Nanobody substitutions against a DDE domain-containing protein

The target is a DDE domain-containing protein from unclassified Candidatus Bathyarchaeota.

Target sequence: MPCSHEAVRLWVKKLGQVTVNVEAKHRRMVAVDETKVKADEWCYVWAAMDVDTREPLAVWVSWQRNILHAEAFLRRVLETCTNKPVILVDEGPWYPEALQALGLGWVHRTFGERNRVERWFRP

Starting nanobody, numbered sequentially rather than by an antibody scheme: EVQLVESGGGLVQAGGSLRLSCVASGITIGGSSMAWYRQPPGNERDWVATIYRDQTYYADSVKGRFTVSRDNAKNTLYLQMNSLEPEDTATYYCWDGYNGIWGQGTLVTVSS

Predicted starting complex, target first:
Amino acid sequence: MPCSHEAVRLWVKKLGQVTVNVEAKHRRMVAVDETKVKADEWCYVWAAMDVDTREPLAVWVSWQRNILHAEAFLRRVLETCTNKPVILVDEGPWYPEALQALGLGWVHRTFGERNRVERWFRP
Amino acid sequence: EVQLVESGGGLVQAGGSLRLSCVASGITIGGSSMAWYRQPPGNERDWVATIYRDQTYYADSVKGRFTVSRDNAKNTLYLQMNSLEPEDTATYYCWDGYNGIWGQGTLVTVSS
């Protein structure tokens, strides 16, 4: 994967621009993911996408990858939803506790859903 | 074909108990995330409980009263519901997170 830190910074800026004014809608399923990136320092970029419409919903940047940041990010995602969607996640151990705290069900990204946030780094 | 069939719903008085079953066919349930949801009359479907590997998770409204479990030998997911309240009245659905499929639902009515 040809991914420089400048490419990551541009990708994060692009996501920030497109997620600024996302309208709340009924959403069936929302994919969430996070990745470790180097800008000036190492940090984590979290992103969410509506699986059906492919609309990017939110981006979040944090210094740590833990339950508290997962919960904060998911609350931001819920602001874009009129309902509680099913959340599509990978194996990160921070997700189940955060999802429980918000009353959200989830499915793991081990079947046909391949829209990983990381692919937005690629031209 | 993958199917989920719920059973065990019915009419029960407040304070009572029911055990719901969800029998899976066409899939082995032991390795997947499975859940119970419920849809109260006139409302959207709400998450109730999830079992994933050896961990269980519950909505705040049912914690301490409901227990999700599974029997891999019978390929069956269970929901034990104790101390039932009228607010628990809903159609209860089994959800298989791996295949993204729902069961047909089983109606639970809790009378006061």

All structures and binding outcomes here are computed, not measured.

True or false: Y to R at position 52 in the nanobody's CDR2, with G to I at position 97 in CDR3, makes it a weaker binder?

Result: True, predicted binding weakens, so the parent sequence stays. Y52 hydrogen-bonds to target E91 and rests against target H108, while G97 grazes target V107. The variant cannot be placed reliably, and neither substitution can be blamed alone.

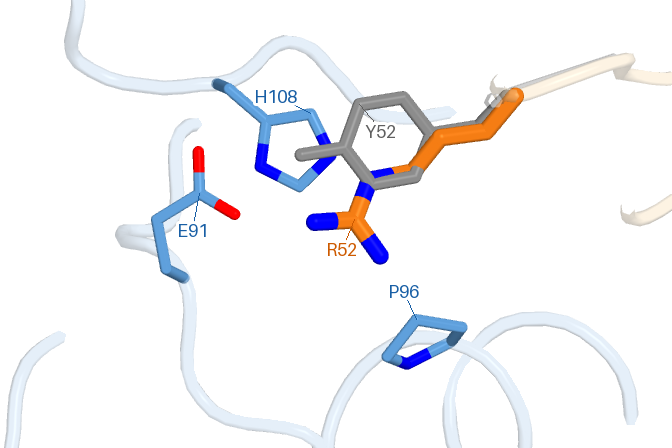
Y to R at position 52, overlaid on the parent pose, with the old side chain gray, the new one orange and target E91, P96 and H108 blue. In every panel, a dashed line is a polar contact in that particular model; the discussion ignores those that don't recur across predictions.

Would T to I at position 56 in CDR2 compromise the nanobody's hold?

Result: Unlikely; the modelled hold tightens, and this becomes the parent sequence. T56 brushes target Q100, whereas I56 has no lasting target contact. Framework W47 gains packing against target W106, so the benefit may be indirect.

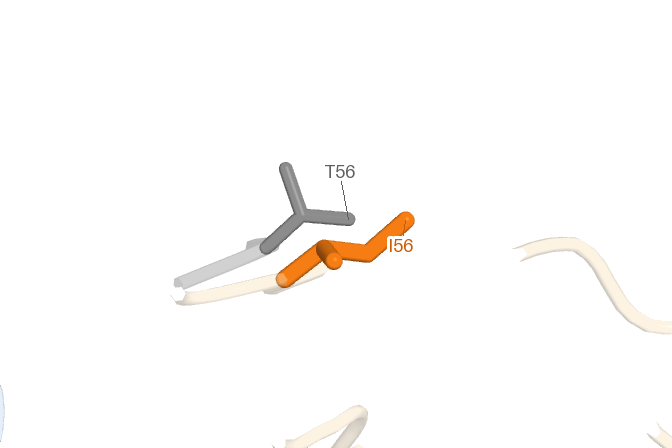
T to I at position 56, with no target residue near enough to draw.

For Y to H at position 52, which way does binding move, if at all?

Result: Downward; predicted binding deteriorates. No dependable pose emerges. Histidine's smaller ring may be unable to reach target E91 while packing on target H108 as tyrosine does.

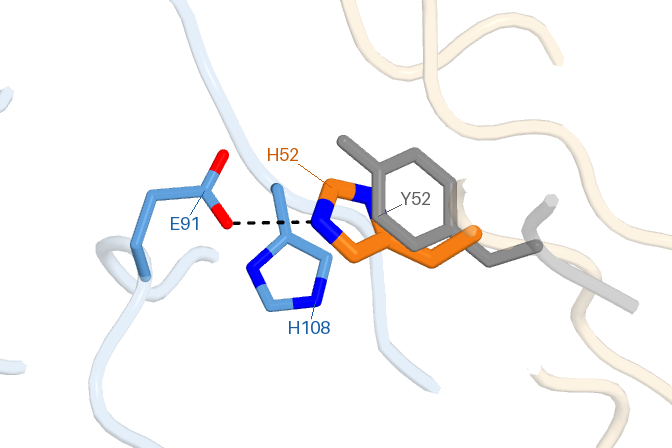
Y to H at position 52, beside target E91 and H108.

Can I order Y to L at position 57 in CDR2, with Y to Q at position 98 in CDR3, without losing binding?

Result: No, predicted binding drops sharply. Y57 lies against target P96, Q100 and W106, while Y98 skims target V107 and T110. Losing the ring at 57 is a plausible cause, but the pose is uncertain and the substitutions come together.

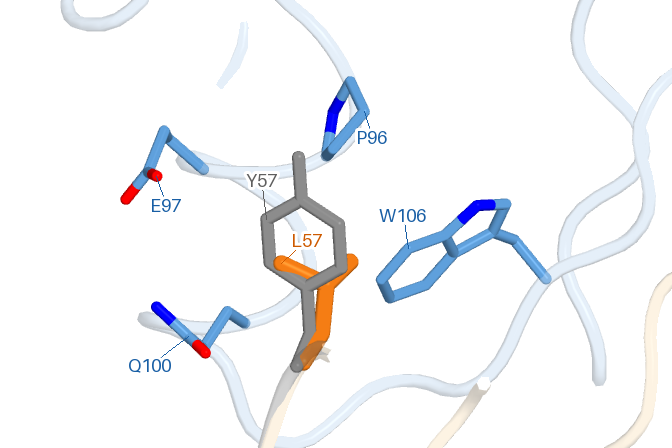
Y to L at position 57, overlaid on the parent pose near target P96, Q100 and W106.

Could T to S at position 50 in CDR2 weaken the interaction?

Result: Yes, a large loss is predicted, with no reliable pose. T50 packs against target W106. Serine keeps the hydroxyl but lacks the methyl group, probably leaving too little to meet that ring.

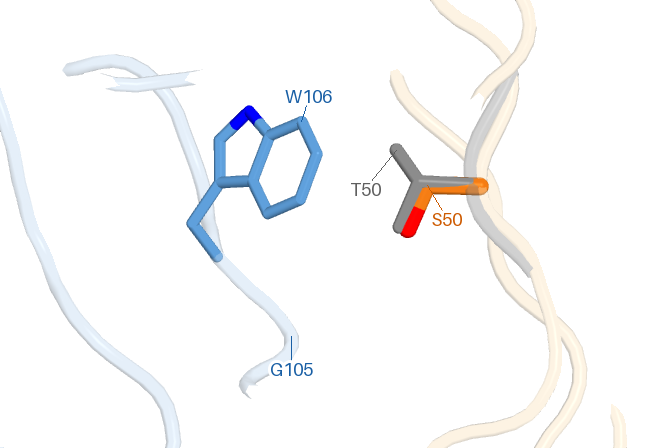
T to S at position 50, overlaid on the parent pose near target G105 and W106.

True or false: Y to V at position 98 makes a weaker binder?

Result: False; predicted binding barely shifts, and the parent sequence keeps Y98. Glancing contacts with target V107 and T110 give way to one with target E113, suggesting that this ring contributes little here.

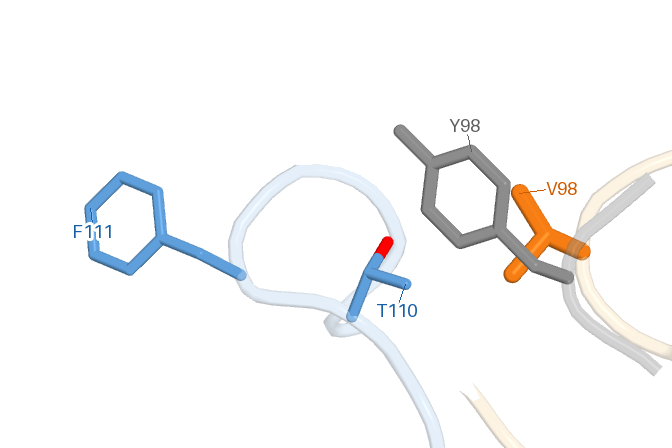
Y to V at position 98, beside target T110 and F111.

Would Y to T at position 52, with W to V at position 95 in CDR3, compromise the hold?

Result: Yes, the modelled hold is far weaker. Y52 engages target E91 and H108, and W95 leans on target V86 and V107. Both side chains shrink, no trustworthy pose remains, and this step cannot separate their effects.

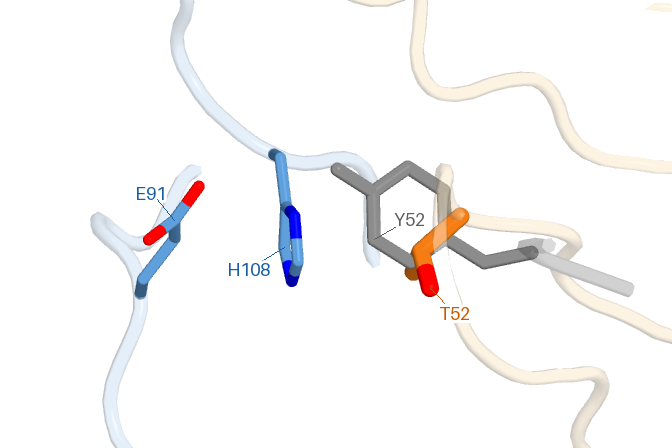
Y to T at position 52, beside target E91 and H108.

For T to N at position 50 with Y to Q at position 58, both in CDR2, what is the direction of any change?

Result: Upward; predicted binding improves, and both enter the parent sequence. N50 keeps the packing on target W106 and adds a hydrogen bond to its backbone, a plausible benefit of the amide. A backbone hydrogen bond links position 58 to target Q100 with either residue.

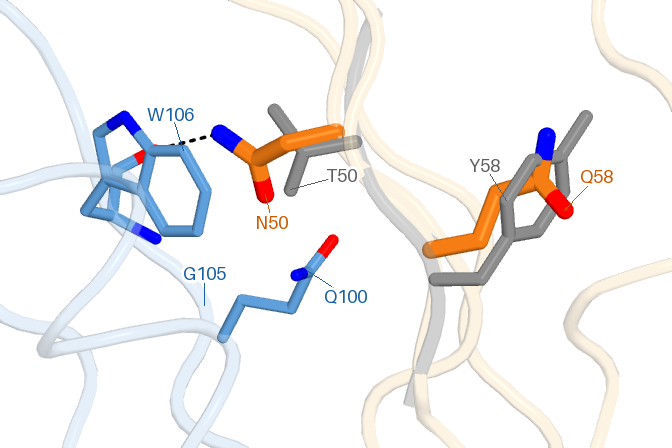
T to N at position 50 and Y to Q at position 58, beside target Q100, G105 and W106.

Can I order Q to L at position 55 in CDR2, with Q to Y at position 58, without losing binding?

Result: Yes, binding is expected to hold steady, though neither is carried forward. Position 55 loses a faint contact with target P96, and the backbone bond between position 58 and target Q100 persists. This hints, without isolating it, that N50 matters more in the previous step.

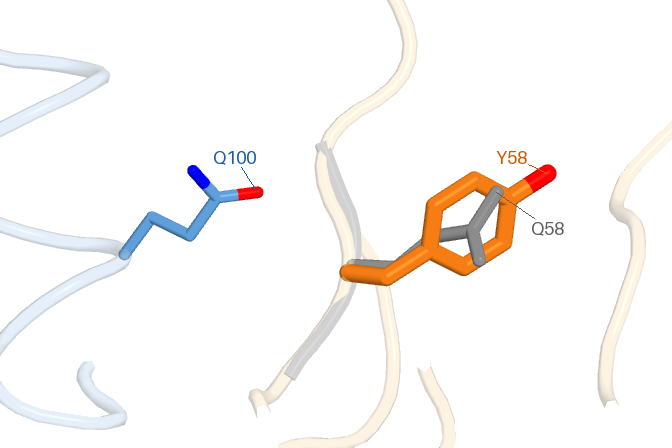
Q to Y at position 58, beside target Q100.

Could S to R at position 33 in CDR1 weaken the interaction?

Result: Yes, it is predicted to weaken greatly. S33 sits against target V107, where a long, charged arginine probably lacks room. The variant finds no convincing placement.

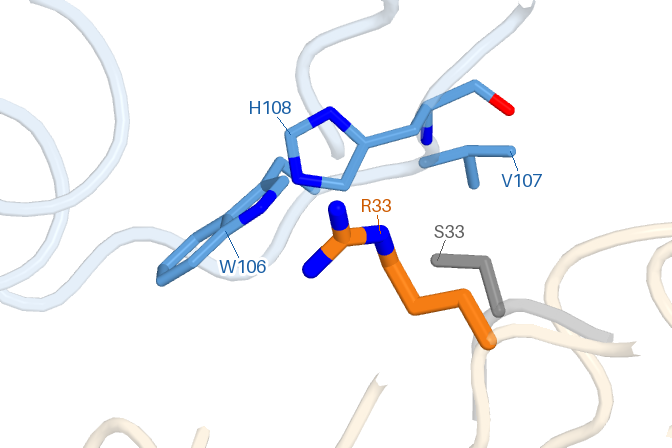
S to R at position 33, overlaid on the parent pose near target W106, V107 and H108.

True or false: Y to M at position 52 makes a weaker binder?

Result: True, predicted binding is much weaker, and the pose is uncertain. Methionine offers neither the hydroxyl that bonds to target E91 nor the ring that packs on target E91 and H108, so hydrophobic bulk seems insufficient.

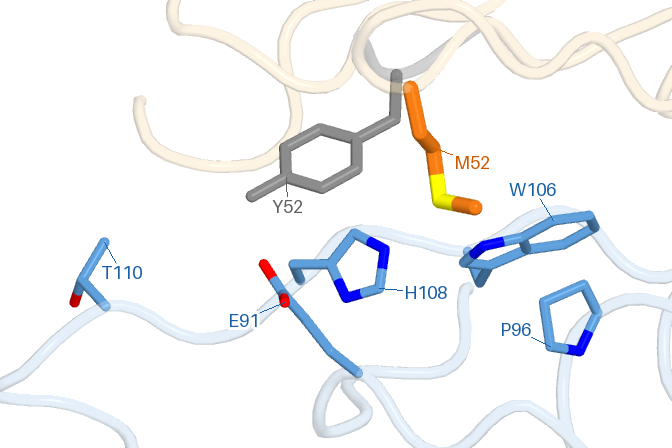
Y to M at position 52, beside target E91, P96 and H108.

Would G to I at position 97, on its own, compromise the hold?

Result: Yes, the modelled hold suffers badly, leaving no reliable pose. G97 only grazes target V107, but its lack of a side chain may let CDR3 approach that strand.

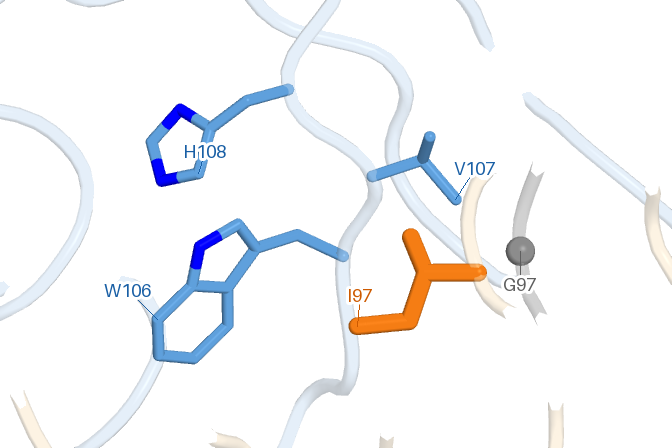
G to I at position 97, overlaid on the parent pose near target W106, V107 and H108.

For Y to N at position 52 with Y to M at position 57, which way does binding move, if at all?

Result: Steeply downward, in the prediction. The rings facing target E91 and H108 and target P96, Q100 and W106 both disappear. Either loss could explain why the variant cannot be placed confidently.

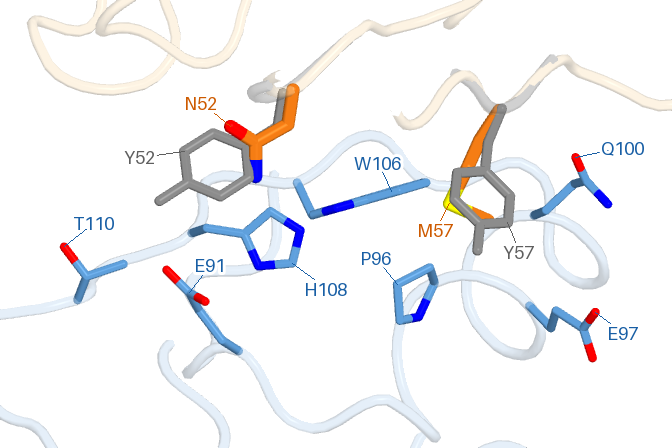
Y to N at position 52 and Y to M at position 57, overlaid on the parent pose near target E91, P96, Q100, W106 and H108.

Can I order G to L at position 97 without losing binding?

Result: No, binding is expected to fall heavily. As with isoleucine, no dependable pose emerges, again suggesting little room beside target V107.

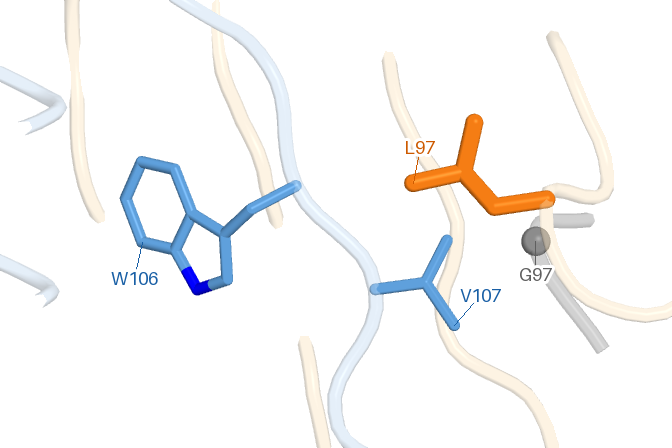
G to L at position 97, beside target W106 and V107.

Could W to V at position 95, on its own, weaken the interaction?

Result: Unlikely; it is predicted to strengthen, and V95 joins the parent sequence. W95 packs on target V86 and V107, whereas valine only brushes V107. Nanobody Y37 now meets target V86, nanobody Y52 reaches target P96, and nanobody S33 trades packing on target V107 for a hydrogen bond to target H108. Framework W47 loses target W106.

Removing bulk may let the surfaces settle together. The earlier loss with V95 therefore probably reflects T52, although the parent sequence differs.

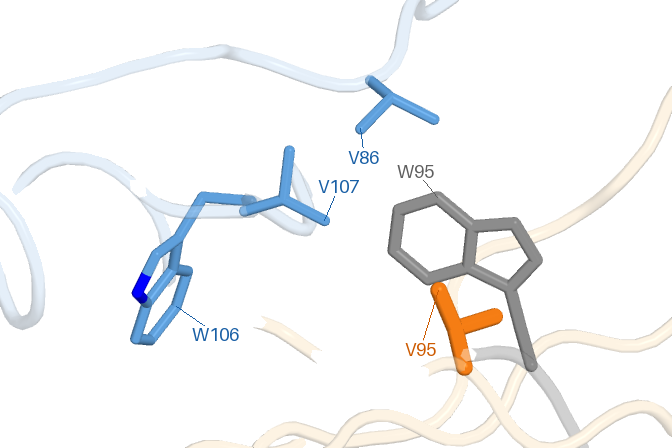
W to V at position 95, beside target V86, W106 and V107.

True or false: V to E at position 95, with G to S at position 97, makes a weaker binder?

Result: True, predicted binding is far weaker. E95 skims target W106 and V107, and S97 retains the backbone-to-backbone hydrogen bond that G97 now makes with target H108. Framework E44 gains packing on target H26, but Y37 leaves target V86, and nanobody N50 and Y52 lose their hydrogen bonds to target W106 and E91. Charge beside a hydrophobic patch, crowding at 97, or both may be responsible.

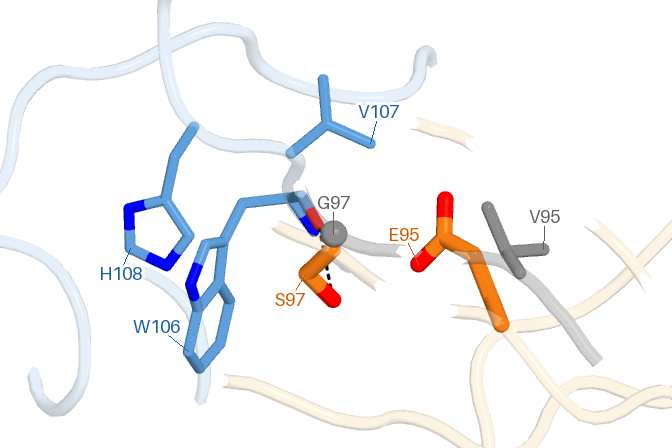
V to E at position 95 and G to S at position 97, beside target W106, V107 and H108.

Would Y to H at position 57 compromise the hold?

Result: Yes, a severe loss is predicted, with no convincing pose. Smaller and more polar, histidine probably covers target P96, Q100 and W106 less well than tyrosine.

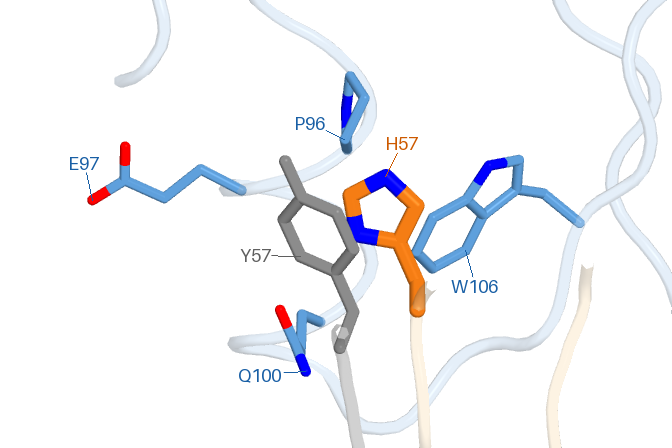
Y to H at position 57, beside target P96, Q100 and W106.

For Y to W at position 57, what is the direction of any change?

Result: Downward; computed binding deteriorates greatly. Tryptophan still packs on target P96, Q100 and W106, and framework W47 regains target W106. However, nanobody Y52 loses packing on target P96 and H108, as does nanobody Y98 on target E91. The larger ring may fit at its neighbours' expense.

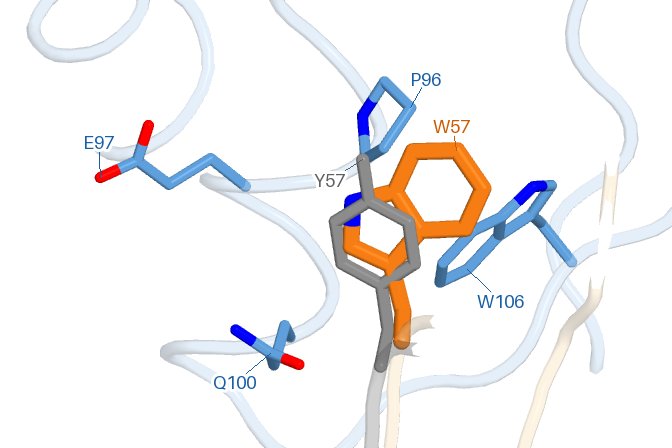
Y to W at position 57, beside target P96, Q100 and W106.

Can I order N to T at position 50, with G to D at position 97, without losing binding?

Result: No, predicted binding drops steeply, and the pose is unreliable. N50 and G97 hydrogen-bond to the backbones of target W106 and H108, respectively. Losing the amide and adding a charged side chain beside that strand may both contribute.

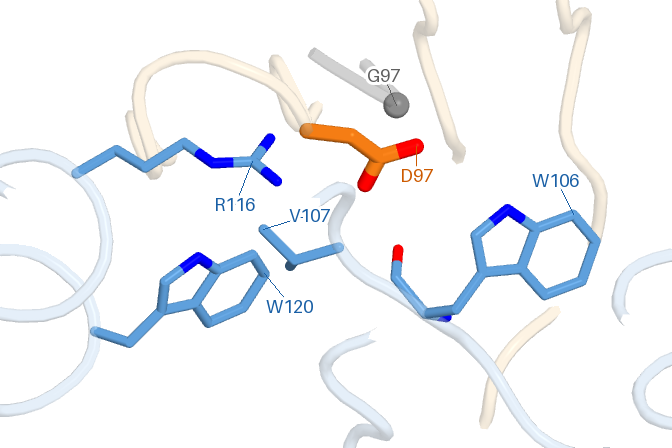
G to D at position 97, beside target W106, V107, R116 and W120.

The best design carries T to N at position 50, T to I at position 56, Y to Q at position 58 and W to V at position 95. It is predicted to bind far better than the start, with moderate confidence in its interface.

Final sequence: EVQLVESGGGLVQAGGSLRLSCVASGITIGGSSMAWYRQPPGNERDWVANIYRDQIYQADSVKGRFTVSRDNAKNTLYLQMNSLEPEDTATYYCVDGYNGIWGQGTLVTVSS

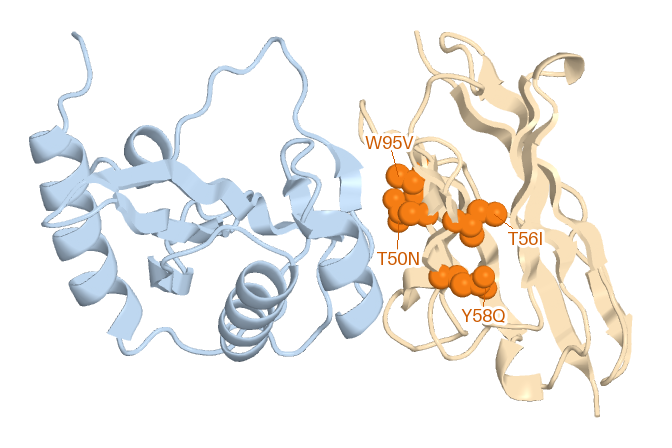
The final complex, with the target pale blue, the nanobody pale orange and substituted side chains as orange spheres.

What does this target want from a binder? The predictions favor hydrogen bonds along its W106 to H108 strand, supplied by nanobody N50, S33 and the backbone of G97. They favor tyrosine at 52, bonding to target E91 alongside nanobody Y98 and a salt bridge from nanobody R53, and tyrosine at 57, covering target P96, Q100 and W106. Framework W47 packs on target Q100 and the G103 to G105 loop, while a compact valine at 95 appears to let framework Y37 reach target V86. Isoleucine is favored over threonine at 56, and positions 55, 58 and 98 seem more tolerant. The predictions argue against replacing nanobody Y52 or Y57, shrinking position 50 to serine, adding bulk at 33 or 97 and, less certainly, placing a charge at 95.